The target was peptidylprolyl isomerase.

Target sequence: MGVTVKSQQPGDGSTYPKPGDKVTMHYTGTLENGKKFDSSVDRGQPFAVTIGVGQVIKGWDEGVPQMSLGEKAKLTISGDYAYGDRGYPGLIPPNATLIFDVHLLSVNVRSTRQALNIADSTGKEGCLDCSNG

Starting antibody Fv, numbered sequentially along each chain: VH: QVQLVQSGAEVKKPGSSVKVSCKASGYTFSDYHIHWVRQAPGQGLEWMGEIYPGDGTTDYNQRFKGRVTITADESTSTAYMELSSLRSEDTAVYYCARPDEENKFVIGIWGQGTLVTVSS VL: DIVMTQTPLSLSVTPGQPASISCRSSQSIEQRGGHNPFHWYLQKPGQSPQLLIYEVSNRASGVPDRFSGSGSGTDFTLKISRVEAEDVGVYYCMQRLQWPFTFGQGTKLEIK

In silico complex, binder last:
């Protein structure tokens, strides 16, 4: 039970998200029967989120940090790491296993050393719905 | 340009049935639920049920148990809501709706509504 | 059924002034996997409902930034910082935490 990360295309092998990092990704989520329930690819905008802090399902919080920058992977996430025994009415059945195709596009690292810490001072950190083109 | 275009207004007698259509265009019909919501004159919104056209799965508000049937025809990209054993209290505007284009977790696109009047 | 209770049911506002609408649910509404099942809709006179705020606080496409949503648990609030004539209509809160999905009874906003 949990999340299984199966790499489809390797990333850089060195840059891995840590809890609190801001990441952007494209994803497509399907049920085990192939029914698509969500996709950032269909919307044409990468999804941005702070990883490892409970803002997304547990399977992402644990699975995405196993991916390096640029990686494409298939995440197979058990129901207890996803929407649980309640599911999401009309979209995700109770205890459903979810399958995500994920492409990790960027990782924002707070410890990056710079003469001017411009990323911390711009105010763009913490924008949950900001898109990365 | 996602659109949901509904059939025209109907006048019905008590005890009869009505079947309202909802023609979808601009997207893959089988990939999105269709919801039916009604609004009695001067009143609020009441969710009636939903269908997933891709597999025909339906879920109904138990309040309408036995009286509402929701169907979908993939070949014409059209959903239908049939309400039987009509009463005067079923006079309402009937809307079809589907999930938002950017977020399937929320209803975001609505048809224009179909007025059904039930009177003697 | 989850009962959604809006206050006030009617609101008359001078243009340029703020407005605030409360919605209380009979059960706690918590996010599930990053998707909160609480939303706001606006129905302008003679029109179909339109999505206004989704998942508590996110503005739908094309919604002006004078609209904001907040809340958690059983208490949710919609605020309009400066009401304009185009904001007239009936505002509905909605939950889809569980079937049947339910709406509040509506708050009618009018210009004074």
């Amino acid at each position: 039970m949990g999340v299984t990360v199966k790499s489809q295309q390797p990333g850089d092998g060195s840059t891995y998200p840590k809890p609190g990092d801001k990441v952007t990704m494209h994803y497509t989520g399907t049920l085990e029967n192939g029914k698509k329930f969500d996709s950032s690819v269909d919307r044409g905008q990468p999804f941005a989120v702070t990883i490892g802090v409970g803002q997304v399902i547990k399977g992402w919080d644990e699975g995405v940090p196993q991916m390096s920058l640029g990686e494409k992977a298939k995440l197979t996430i058990s129901g207890d790491y996803a929407y649980g025994d309640r599911g999401y009415p009309g979209l995700i059945p109770p205890n459903a296993t979810l399958i995500f195709d994920v492409h990790l596009l960027s990782v924002n690292v707070r410890s990056t050393r710079q003469a001017l810490n411009i990323a911390d001072s711009t105010g763009k950190e913490g924008c949950l719905d900001c898109s990365n083109g | 340009q996602v659109q949901l275009v509904q059939s025209g207004a109907e006048v019905k007698k008590p005890g009869s049935s009505v079947k309202v259509s909802c023609k979808a265009s601009g997207y893959t019909f089988s990939d999105y639920h269709i919801h039916w919501v009604r609004q009695a004159p001067g009143q609020g919104l009441e969710w009636m049920g939903e269908i997933y056209p891709g597999d025909g799965t339906t879920d109904y508000n138990q309040r309408f148990k036995g009286r509402v049937t929701i169907t979908a025809d993939e070949s014409t990209s059209t959903a239908y809501m049939e309400l039987s054993s009509l009463r005067s209290e079923d006079t309402a505007v009937y809307y079809c709706a589907r999930p938002d284009e950017e977020n399937k977790f929320v209803i975001g696109i609505w048809g224009q509504g179909t007025l059904v009047t039930v009177s003697s | 059924d989850i009962v959604m209770t809006q206050t006030p049911l009617s609101l008359s506002v001078t243009p340029g002034q703020p407005a605030s609408i409360s919605c209380r649910s009979s059960q706690s509404i918590e996010q599930r996997g990053g998707h909160n099942p609480f939303h706001w809709y606006l129905q302008k006179p003679g029109q179909s409902p339109q999505l206004l705020i989704y998942e508590v606080s996110n503005r739908a496409s094309g919604v002006p930034d004078r609209f904001s949503g907040s809340g958690s648990g059983t208490d949710f609030t919609l605020k309009i910082s400066r009401v304009e004539a185009e904001d007239v209509g009936v505002y509905y809160c909605m939950q889809r935490l569980q079937w049947p999905f339910t709406f509040g009874q509506g708050t009618k906003l009018e210009i004074k």

All structures and effects on binding were computed rather than measured, and may be mistaken.

## Design 1: heavy F105L, light G34R

As a result of heavy F105L and light G34R, much predicted affinity was lost relative to the starting design. Heavy F105 had nestled against target F37, D38, Y88 and L91, while light G34 had only grazed target Q55. The variant could not be placed reliably on the target, so neither swap could be singled out. The start remained the working design.

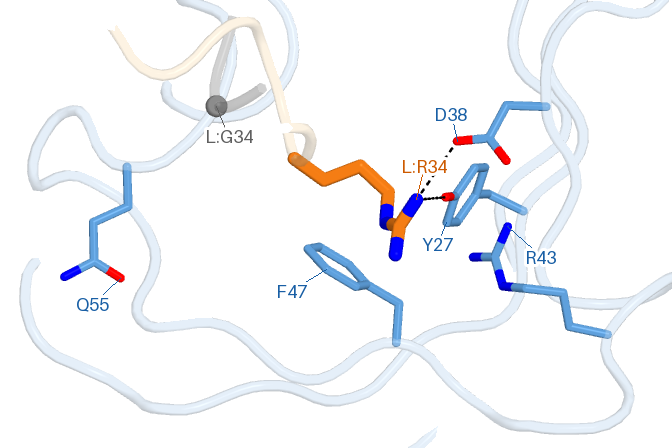
Light G34R near target Y27, D38, R43, F47 and Q55, with the old side chain gray, the new one orange and target residues blue. Only one of the repeated predictions is pictured each time, with dashes for its possible hydrogen bonds; the description keeps to bonds found in a majority of the models.

## Design 2: heavy E102D, light R96K

The heavy E102D, light R96K variant was expected to bind far less tightly than the working design. Heavy E102 had rested on target R43 and hydrogen-bonded to it through its own backbone. Light R96 had lain against target Y88 and hydrogen-bonded to the target P89 backbone. Both swaps preserved charge, suggesting that length or shape mattered at one or both sites, but no dependable pose emerged.

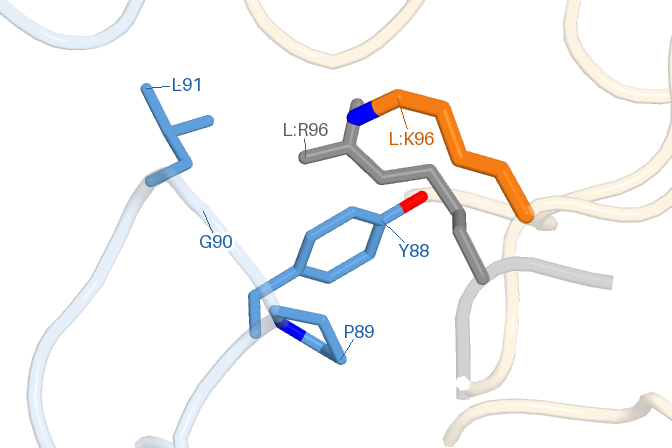
Light R96K beside target Y88, P89, G90 and L91.

## Design 3: light G33M, light R96M

Following light G33M and light R96M, predicted affinity decreased sharply against the working design. Light G33 had skimmed target V56, I57 and Y83. Methionine at light 96 could not donate arginine's hydrogen bond to target P89, a plausible cost, though the variant's placement was uncertain and either swap could have been responsible.

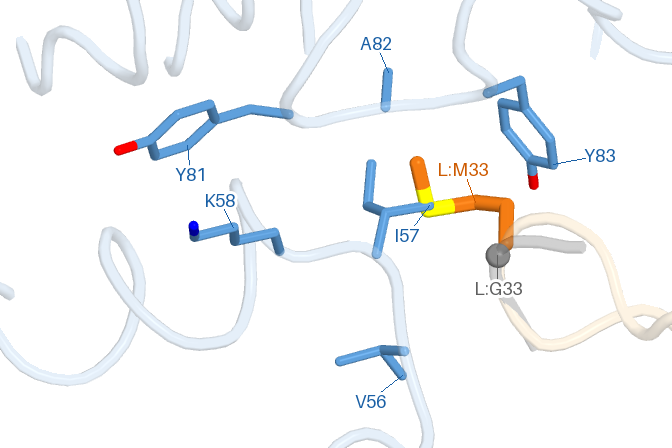
Light G33M laid onto the earlier design's pose, near target V56, I57 and Y83.

## Design 4: heavy F105A, light R32G

Heavy F105A and light R32G together cost much of the working design's predicted affinity. They removed the ring lying among target F37, D38, Y88 and L91 and the arginine leaning on target Y83. Lost packing was a likely cause, although there was no trustworthy model of the new complex.

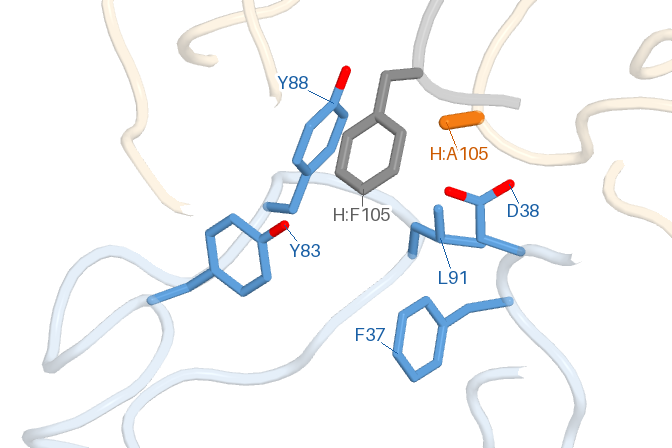
Heavy F105A among target F37, D38, Y88 and L91.

## Design 5: light Q31R, light Q98E

The light Q31R, light Q98E variant was predicted to bind more tightly than the working design. Light Q31 had made no lasting contact, whereas the arginine lay against target Y83 and Y88 and hydrogen-bonded to the target G87 backbone. Its long side chain and flat, hydrogen-donating tip suited aromatic rings beside a loop backbone. Light 98 only brushed target P89 before and after, so the contacts pointed to the arginine without isolating it. Both swaps were carried forward.

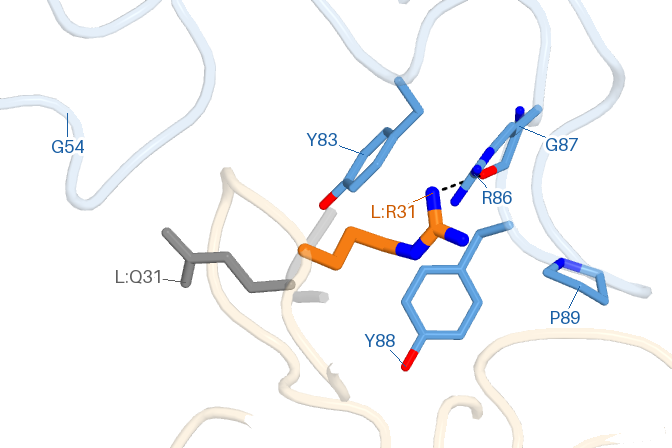
Light Q31R near target Y83, R86, G87 and Y88.

## Design 6: light R96W, light L97Q

Computed affinity following light R96W and light L97Q fell far below that of the working design. Light R96 had engaged target Y88 and P89, while light L97 had scarcely reached target P89. Replacing the arginine was the likelier cause, but no reliable pose was available to support that.

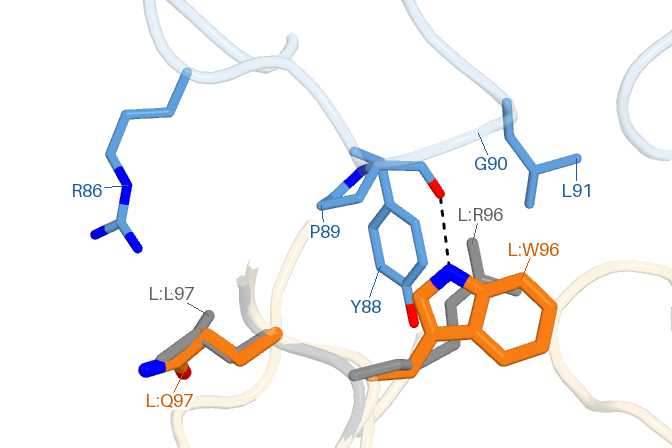
Light R96W and light L97Q near target R86, Y88 and P89.

## Design 7: heavy E50H, light R32S

As a result of heavy E50H and light R32S, a large share of predicted affinity was lost. In the working design, heavy E50 had only marginal contact with target G90, as did light R32 with target Y83. These faint contacts did not explain the loss, and the variant's position remained unresolved.

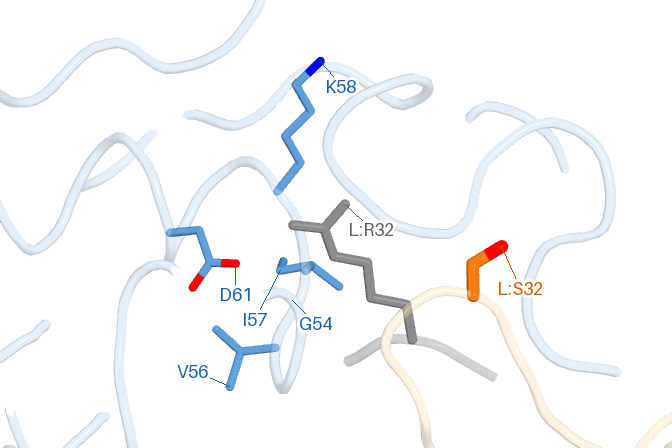
Light R32S laid onto the earlier design's pose, near target G54, V56 and I57.

## Design 8: light G33L, light G34P

The light G33L, light G34P variant was expected to hold the target more tightly than the working design. Light G33 had made a backbone hydrogen bond to target Y83, and light G34 had hardly met target Q55. Now the leucine rested on target Q55 and the proline against target F47 and W60, while light E98 gained a salt bridge to target R86. Replacing glycines probably added nonpolar packing and stiffened the loop, though each swap's share was unknown. Both were kept.

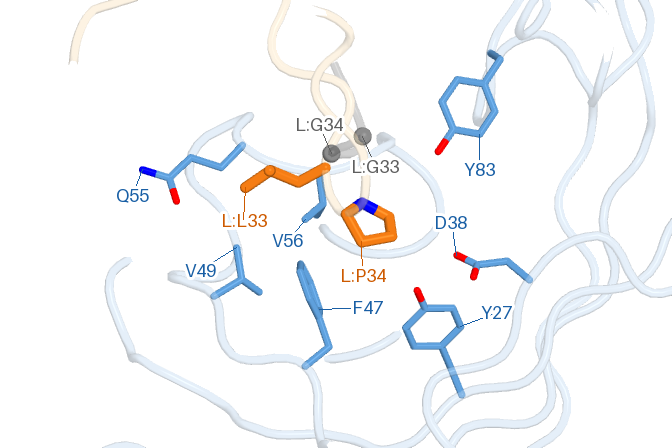
Light G33L and light G34P near target F47, Q55, V56 and Y83.

## Design 9: light H35R

Following light H35R, modelled affinity decreased steeply from that of the working design. The histidine had sat against target D38 and Y88, with a hydrogen bond to the former and a backbone hydrogen bond to the latter. Arginine kept the packing and formed a salt bridge with target D38, and light L33 gained a backbone hydrogen bond with target I57. However, the bond to target Y88 disappeared and the new positive charge lay near target R43, which together may have outweighed the gains.

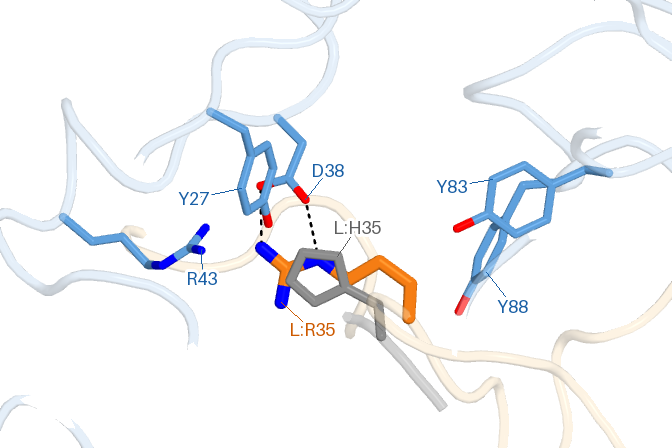
Light H35R near target D38, R43 and Y88.

## Design 10: heavy F105V

With heavy F105V, predicted affinity was lost relative to the working design. Valine still met target D38, Y88 and L91 and added a backbone hydrogen bond to target Y88, but no longer reached target F37. Light H35 also lost its backbone bond to target Y88, and light W99 its contact with target G90. New contacts from heavy N103, light R32 and light L33, to target R43, Y83 and I57 respectively, apparently did not compensate. The site seemed to need the reach of the aromatic ring.

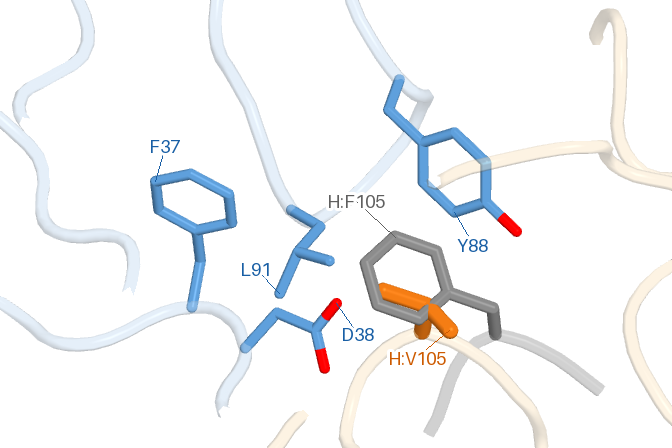
Heavy F105V among target F37, D38, Y88 and L91.

## Design 11: light R32Y

The light R32Y variant was predicted to bind far more tightly than the working design. The arginine had merely grazed target Y83, whereas tyrosine settled against target V56, I57 and Y83. Neighboring light R31 also gained a hydrogen bond to the target Y83 backbone. A broad, uncharged ring probably covered this largely nonpolar patch better than a flexible, charged chain. The swap entered the working design.

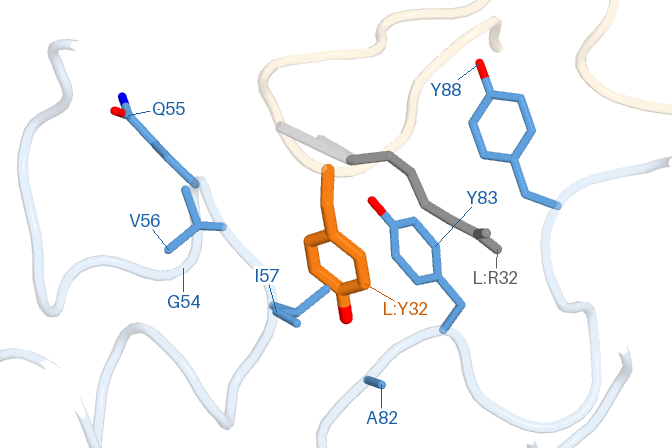
Light R32Y near target V56, I57, A82 and Y83.

## Design 12: heavy Y52F, light P37L

Following heavy Y52F and light P37L, predicted affinity dropped far below that of the working design. Heavy 52 stayed against target K35 without its hydroxyl. Leucine at light 37 pressed on target Y88, which proline had only brushed. Light L33 gained packing with target F47, and light P34 with target Y27 and W60, but light R31 lost its packing with target Y83 and light R96 with target Y88. The leucine may have unsettled these arginines, although a cost from the heavy swap could not be excluded.

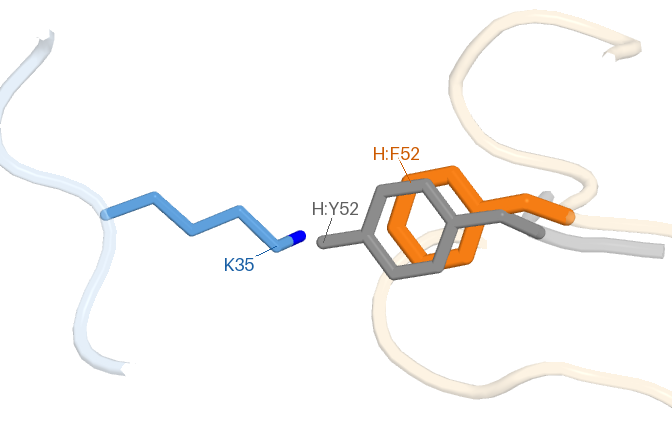
Heavy Y52F beside target K35.

## Design 13: heavy K104L, light R96W

As a result of heavy K104L and light R96W, much of the working design's computed affinity was lost. Heavy 104 traded a hydrogen bond to the target K36 backbone for nonpolar contact with target F37 and L91. Tryptophan at light 96 preserved both the packing against target Y88 and the bond to target P89. Light L33 reached target F47, while light R31 lost its bond to target Y83. The missing hydrogen bonds or positive charges may have mattered, but the swaps could not be separated.

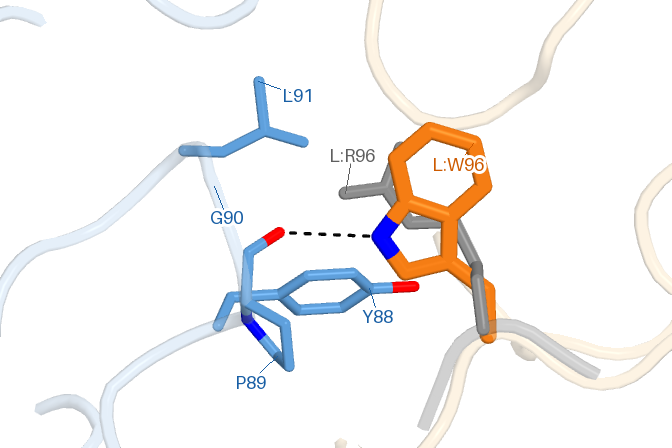
Light R96W beside target Y88, P89, G90 and L91.

## Design 14: light R96L

The light R96L variant was expected to bind far less tightly than the working design. Leucine scarcely reached target Y88, and its side chain could not hydrogen-bond to target P89. Light R31 also lost its packing and hydrogen bond with target Y83, although light L33 gained contact with target F47. This lone swap suggested that arginine at light 96 both gripped the target loop and supported nearby contacts.

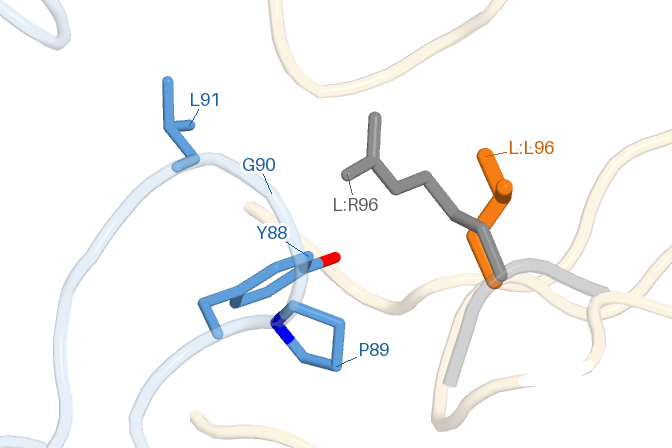
Light R96L beside target Y88, P89, G90 and L91.

## Overall best design

Design 11 was the best, with far stronger predicted binding than the start. It carried light Q31R, R32Y, G33L, G34P and Q98E, with the heavy chain unchanged.

Final sequence: VH: QVQLVQSGAEVKKPGSSVKVSCKASGYTFSDYHIHWVRQAPGQGLEWMGEIYPGDGTTDYNQRFKGRVTITADESTSTAYMELSSLRSEDTAVYYCARPDEENKFVIGIWGQGTLVTVSS VL: DIVMTQTPLSLSVTPGQPASISCRSSQSIERYLPHNPFHWYLQKPGQSPQLLIYEVSNRASGVPDRFSGSGSGTDFTLKISRVEAEDVGVYYCMQRLEWPFTFGQGTKLEIK

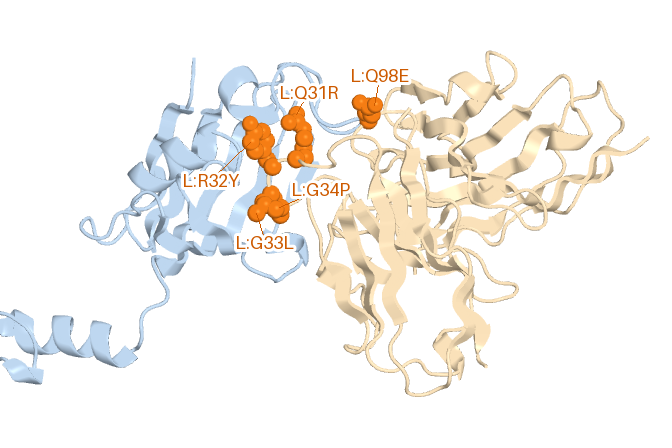
The whole final complex, with the target pale blue, the binder pale orange and side chains that differ from the start as orange spheres.

## What the target wanted from a binder

The predictions favored a CDR-L1 that covered more of the target: arginine at light 31 against target Y83, G87 and Y88, and, most clearly, tyrosine at light 32 on target V56, I57 and Y83. Leucine and proline at light 33 and 34, facing target Q55 and F47, were favored as a pair. Light E98 was never tested alone.

They also favored keeping an aromatic ring at heavy 105 among target F37, D38, Y88 and L91, histidine at light 35 beside target D38, and arginine at light 96 on target Y88 and P89. Heavy H33, light W99 and light F101 held the target P89–G90 stretch but were never varied. Heavy Y52, E102 and K104 met target K35, R43 and K36 respectively, and were changed only in pairs with other swaps, all unfavorable.

The predictions argued against shrinking heavy 105, replacing light R96, or putting arginine at light 35 near target R43. Extra nonpolar contact was not favored when it came with the loss of existing contacts to target Y83 or Y88.